Engineer: The target is an XRE family transcriptional regulator from a Candidatus Saccharibacteria bacterium.

Target sequence: MNEAKLRKSIGSNLQKARKAKRLTQREVAEAVGLTTNYYATLEQGAAIASVETLYAVFKFLGVKASSIFPDRA

Starting minibinder sequence: MSPFEEFLIELVEVGREYVAKKLKEMDSEEEKRKLVKEKINILEKMFSKSKVLSPEEIKYYVELAKKRLEELLQ

Computed backbone of the complex, before any changes:
């Protein structure tokens, strides 16, 4: 698995968690102190977050670190 | 340990568990080393982008990730 695939997996899991809570990208971004555009790039897998940004997003969405990986275990 | 520090350790260890499972499905030693290196690189980028960890803490977590993941190749 290359880096781009791993970034897309992280982004996909963020999107799934956000949609499960019926939140917009803007609502998540505002809650954790990010711009909406930047948060969107995380979901697209186009950027990789710092550990503290990832922590803040995961904490807000109620997502564990284990969700960073593809849906298959 | 703080909840943030717990998250950082969990990030490394869950990454290790994922890679260990994927390595069991692989035949090529070259592809195994590539997967481990790519996972280390992603973790290193996440830690190195931090504005809240000191340079010493970044080094500590990057070395921890390298050690824990490279052990899978032994």
């Amino acid at each position: 698995m290359n880096e781009a695939k791993l970034r897309k997996s992280i982004g996909s899991n963020l999107q799934k968690a956000r949609k499960a809570k019926r939140l917009t990208q803007r609502e998540v971004a505002e809650a954790v102190g990010l711009t909406t555009n930047y948060y969107a790039t995380l979901e697209q897998g186009a950027a990789i977050a710092s550990v503290e940004t990832l922590y803040a997003v995961f904490k807000f969405l109620g997502v564990k670190a284990s969700s960073i990986f593809p849906d298959r275990a | 340990m703080s909840p943030f520090e717990e998250f950082l350790i969990e990030l490394v260890e869950v990454g290790r568990e994922y890679v260990a499972k994927k390595l069991k499905e692989m035949d090529s030693e070259e592809e195994k080393r590539k997967l481990v290196k790519e996972k280390i690189n992603i973790l290193e980028k996440m830690f190195s982008k931090s504005k809240v960890l000191s340079p010493e803490e970044i080094k500590y977590y990057v070395e921890l990730a390298k050690k824990r993941l490279e052990e899978l190749l032994q």

Analyst: All structures and changes in binding here are predictions, not measurements.

Engineer: Phe4, in the binder's first helix, rests against target Val51, Glu52 and Tyr55. Assume F4Y is introduced. Is binding predicted to drop?

Analyst: Yes, it's predicted to drop, so the starting design remains the current lead. Tyrosine meets the same residues, and the contacts don't explain the loss. Its hydroxyl may be costly to bury.

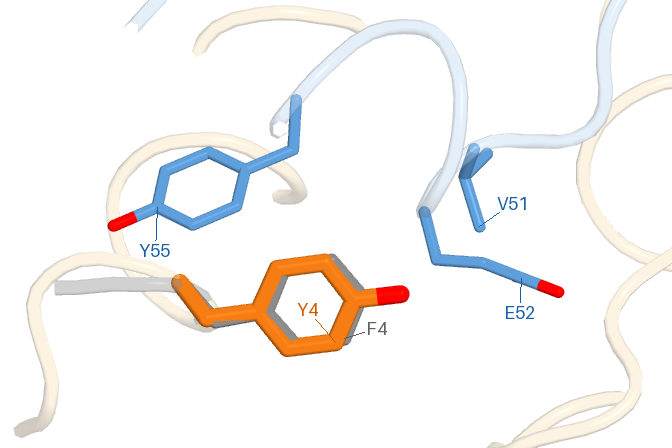
F4Y beside target Val51, Glu52 and Tyr55, with the old side chain gray, the new one orange and target residues blue. Only one of the repeated predictions is pictured each time, with dashes for its possible hydrogen bonds; some don't hold up in repeat predictions, and the text doesn't count them.

Engineer: Val52, in the binder's loop, touches target Glu52. If the binder carried V52K, would binding get stronger?

Analyst: No, predicted binding stays about the same, and valine is retained. Lysine touches Glu52 too, but forms no salt bridge despite the opposite charge.

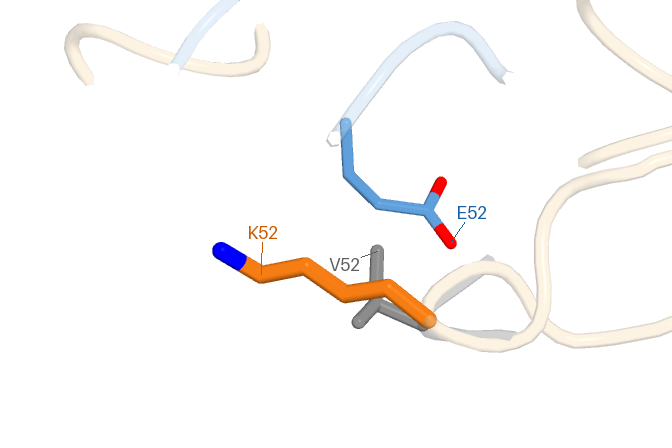
V52K beside target Glu52.

Engineer: Phe47, in the binder's second helix, lies against target Val51. Is F47R expected to increase affinity?

Analyst: No, a large decrease is expected. The mutant can't be placed reliably on the target, so its contacts are unknown. A charged side chain probably suits this hydrophobic spot poorly.

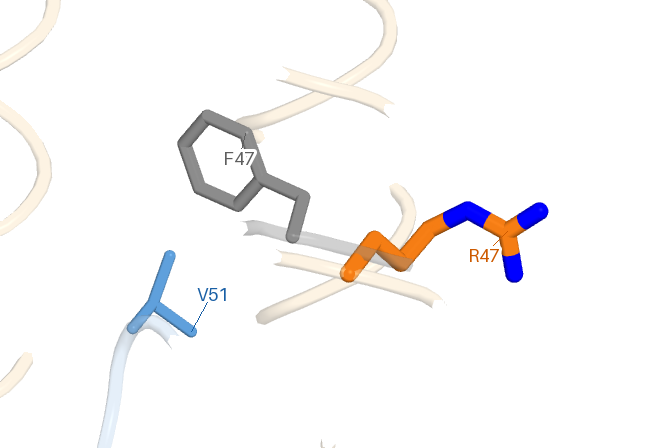
F47R with target Val51.

Engineer: Val14, in the binder's first helix, contacts target Ser66 and Phe69. Verdict on V14A?

Analyst: Beneficial in the prediction, making this mutant the current lead. Alanine keeps both contacts, while binder Glu10 eases away from target Ala65. A smaller side chain may let the helix settle more comfortably.

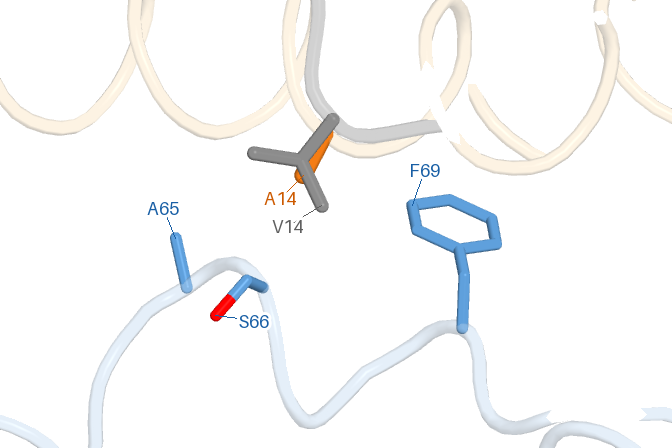
V14A near target Ala65, Ser66 and Phe69.

Engineer: Take that Ala14, next to target Ser66 and Phe69. Would A14I be worth keeping?

Analyst: No, predicted binding declines, so alanine stays. Isoleucine reaches the same partners and binder Glu10 regains target Ala65, but binder Leu43 loses target Phe69 and binder Lys45 loses target Ile48. With alanine ahead of both valine and isoleucine, space here seems tight.

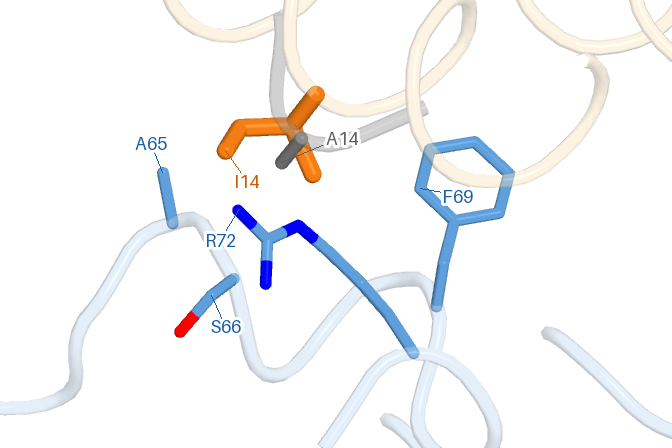
A14I with target Ala65, Ser66, Phe69 and Arg72.

Engineer: Phe7, in the binder's first helix, nestles among target Leu54, Tyr55, Phe58 and Ala65. Assume F7V is introduced. Is binding predicted to drop?

Analyst: Yes, it's predicted to drop sharply. Valine keeps only Tyr55 and Phe58. Binder Leu11 picks up target Ala65 and binder Tyr18 reaches target Leu6, but these apparently can't replace a ring filling the hydrophobic patch.

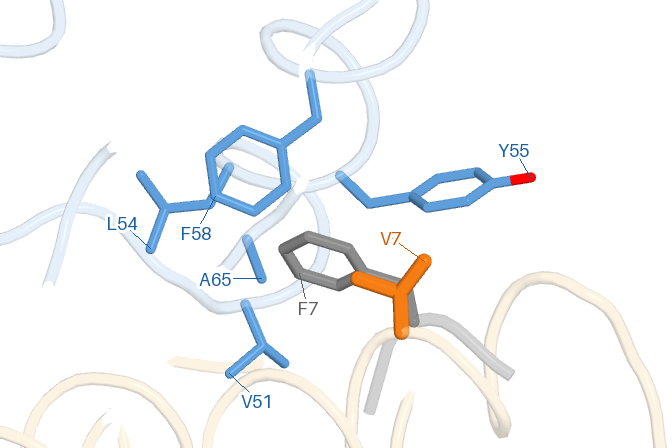
F7V among target Val51, Leu54, Tyr55, Phe58 and Ala65.

Engineer: Back to binder Phe47, against target Val51. Would F47S make binding stronger?

Analyst: No, it's predicted to weaken instead. Serine only grazes Val51, and binder Leu43 loses target Phe69. Together with the arginine result, this suggests the position needs nonpolar bulk.

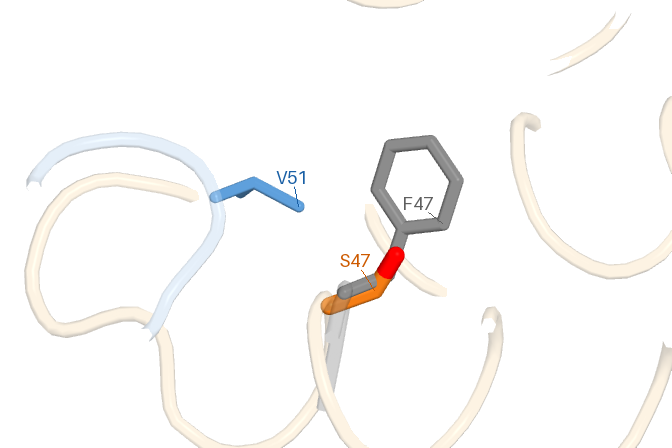
F47S beside target Val51.

Engineer: Leu8, in the binder's first helix, also contacts target Val51. Is L8M expected to increase affinity?

Analyst: No, little change is expected, and leucine stays. Methionine preserves the contact, probably because it is similarly sized and also hydrophobic.

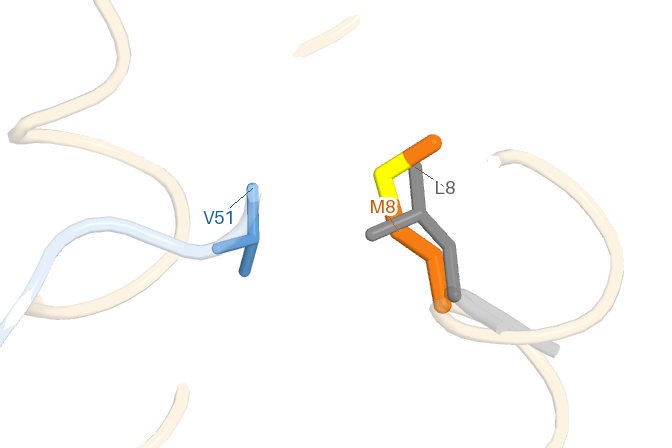
L8M beside target Val51.

Engineer: In the current lead, Leu43 of the second helix leans on target Phe69. Verdict on L43V?

Analyst: Detrimental, as modelled. Valine has no consistent contact with the target, and binder Lys49 no longer rests against target Ile48. The shorter side chain probably can't reach the Phe69 ring.

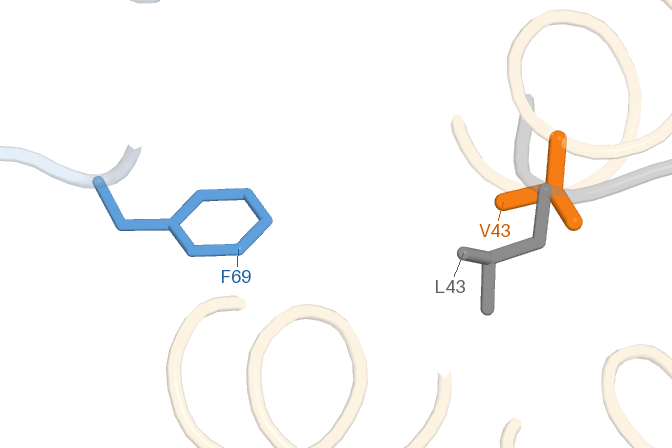
L43V with target Phe69.

Engineer: Glu10, in the binder's first helix, just brushes target Ala65. If E10F were adopted, would it be worth keeping?

Analyst: No, computed binding declines. The ring lies against target Ala65 and Ser66, but binder Ala14 loses its contact with Ser66. The added bulk may wedge the helices apart.

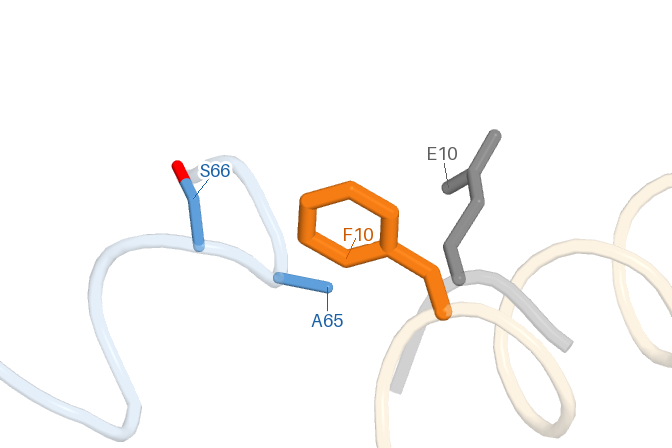
E10F beside target Ala65 and Ser66.

Engineer: Glu38, in the binder's second helix, makes only glancing contact with target Met1. Assume E38I is introduced. Is binding predicted to drop?

Analyst: No, it's predicted to rise, and E38I joins V14A in the current lead. Isoleucine fits against target Met1, Asn2, Glu3 and Leu6. Binder Leu35 gains target Met1, although binder Tyr18 loses target Met1 and Phe69. Better nonpolar packing likely helps, as may removing a negative charge near the target's Glu3.

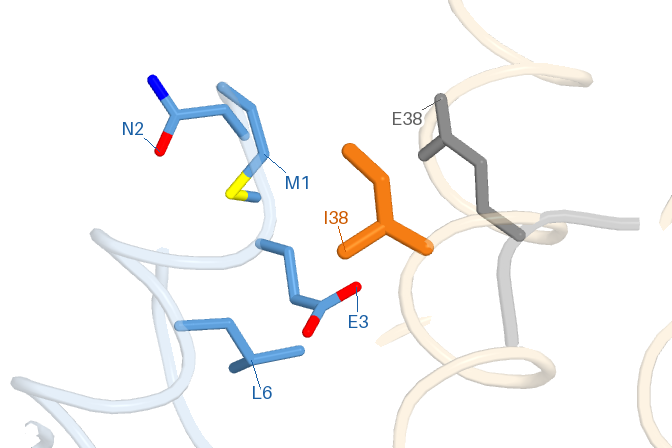
E38I with target Met1, Asn2, Glu3 and Leu6.

Engineer: Binder Phe7 now touches target Leu54, Tyr55 and Phe58. If this version carried F7V, would binding get stronger?

Analyst: No, it's again predicted to weaken. Valine gives up Leu54, while binder Leu11 gains target Leu54, Phe58 and Ala65. Even with that neighbour filling in, the large ring seems hard to replace.

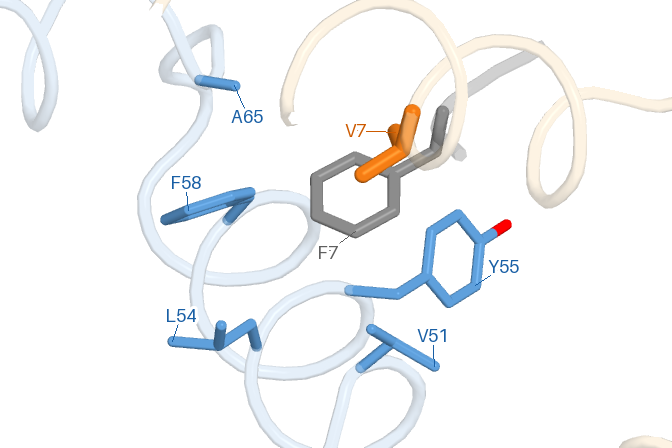
F7V with target Val51, Leu54, Tyr55, Phe58 and Ala65.

Engineer: Lys39, in the binder's second helix, currently sits against target Leu6. Is K39A expected to increase affinity?

Analyst: Yes, an increase is expected, and the current lead takes on this substitution. Alanine hardly reaches Leu6, but binder Tyr18 now meets target Leu6 and Phe69, and binder Phe7 gains target Ile68. Binder Lys49 loses its packing against target Ile48. Trimming the lysine may make room for the Tyr18 ring.

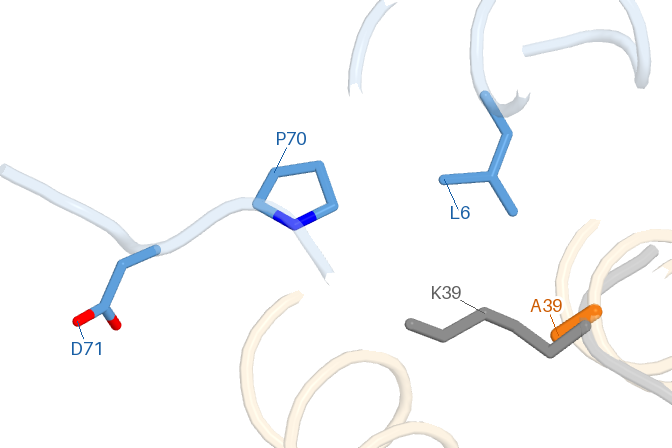
K39A with target Leu6, Pro70 and Asp71.

Engineer: Binder Glu10 still only skims target Ala65. Verdict on E10Q?

Analyst: Neutral in the prediction, so glutamate stays. Glutamine touches Ala65 just as lightly, and a salt bridge between binder Glu25 and target Arg72 disappears. Neither that bridge nor the charge at position 10 appears decisive.

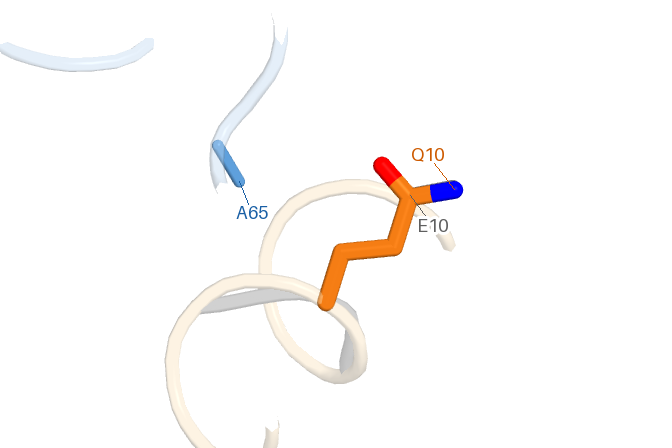
E10Q beside target Ala65.

Engineer: The binder's Ser50, in the loop, hydrogen-bonds to target Glu52. Would S50N be worth keeping?

Analyst: No, predicted binding declines. Asparagine loses that bond and lies against target Val51 instead. Binder Ala14 gains target Ser66, but binder Phe7, Glu25 and Ile42 part from target Ile68, Arg72 and Arg7, respectively. Serine's short hydroxyl-bearing side chain probably suits the bond's geometry and helps seat the binder.

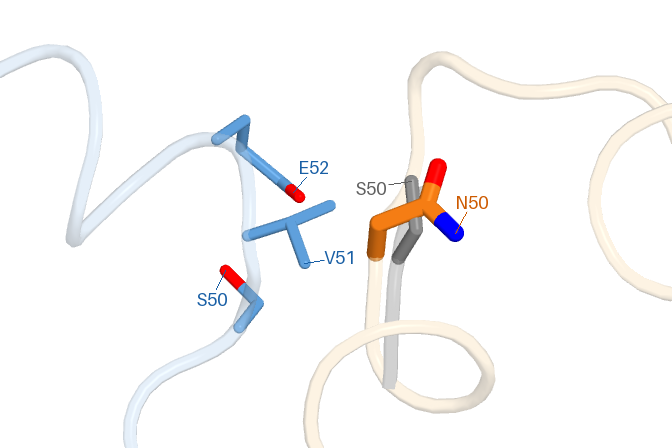
S50N in the binder, with the target's Ser50, Val51 and Glu52.

Engineer: Next along the binder's loop, Lys51 hydrogen-bonds through its backbone to target Glu52. Assume K51S is introduced. Is binding predicted to drop?

Analyst: No, it's predicted to stay level, and lysine is retained. Serine keeps the backbone bond and adds a side-chain hydrogen bond to Glu52, which may merely replace one made with water.

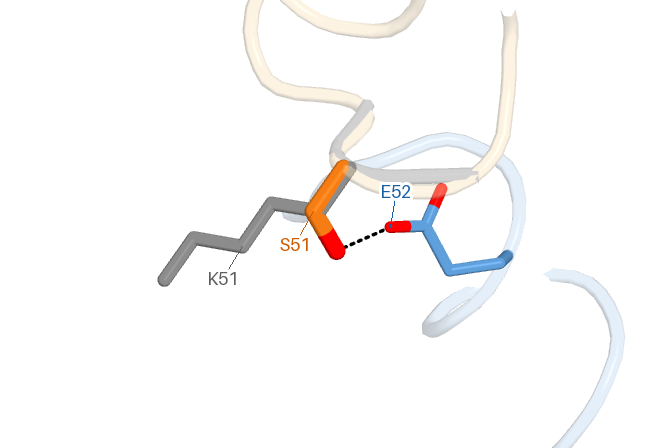
K51S beside target Glu52.

Engineer: Which design comes out best overall?

Analyst: The one carrying V14A, E38I and K39A. It is predicted to bind far better than the starting design, with a confidently modelled interface.

Final sequence: MSPFEEFLIELVEAGREYVAKKLKEMDSEEEKRKLVKIAINILEKMFSKSKVLSPEEIKYYVELAKKRLEELLQ

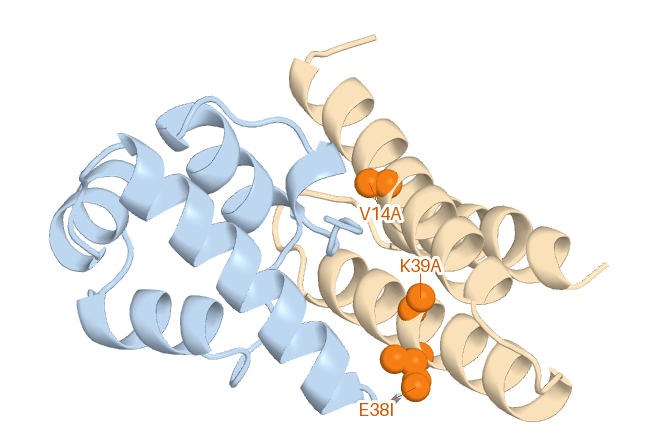
The final complex, with the target pale blue, the binder pale orange and the side chains of V14A, E38I and K39A as orange spheres.

Engineer: What does this target want from a binder?

Analyst: The predictions favor a hydrophobic face with carefully sized side chains. Binder Phe4, Phe7 and Phe47 supply nonpolar rings for the target surface around Val51, Leu54 and Tyr55, alongside leucine or methionine at binder position 8. Binder Leu43 provides the reach to target Phe69, and binder Ile38 covers the target's N-terminal stretch. Alanine is favored at binder positions 14 and 39, probably because it leaves room for neighbours to pack. Binder Tyr18, Ile42 and Met46 also line the interface, though no substitution tests them.

Among polar contacts, the predictions favor keeping binder Ser50 bonded to target Glu52, while another hydrogen bond or a positive charge nearby brings no clear gain. In the binder, they argue against shrinking Phe7 or Leu43, making position 47 polar or charged, adding a hydroxyl to Phe4, and adding bulk at positions 10, 14 or 50.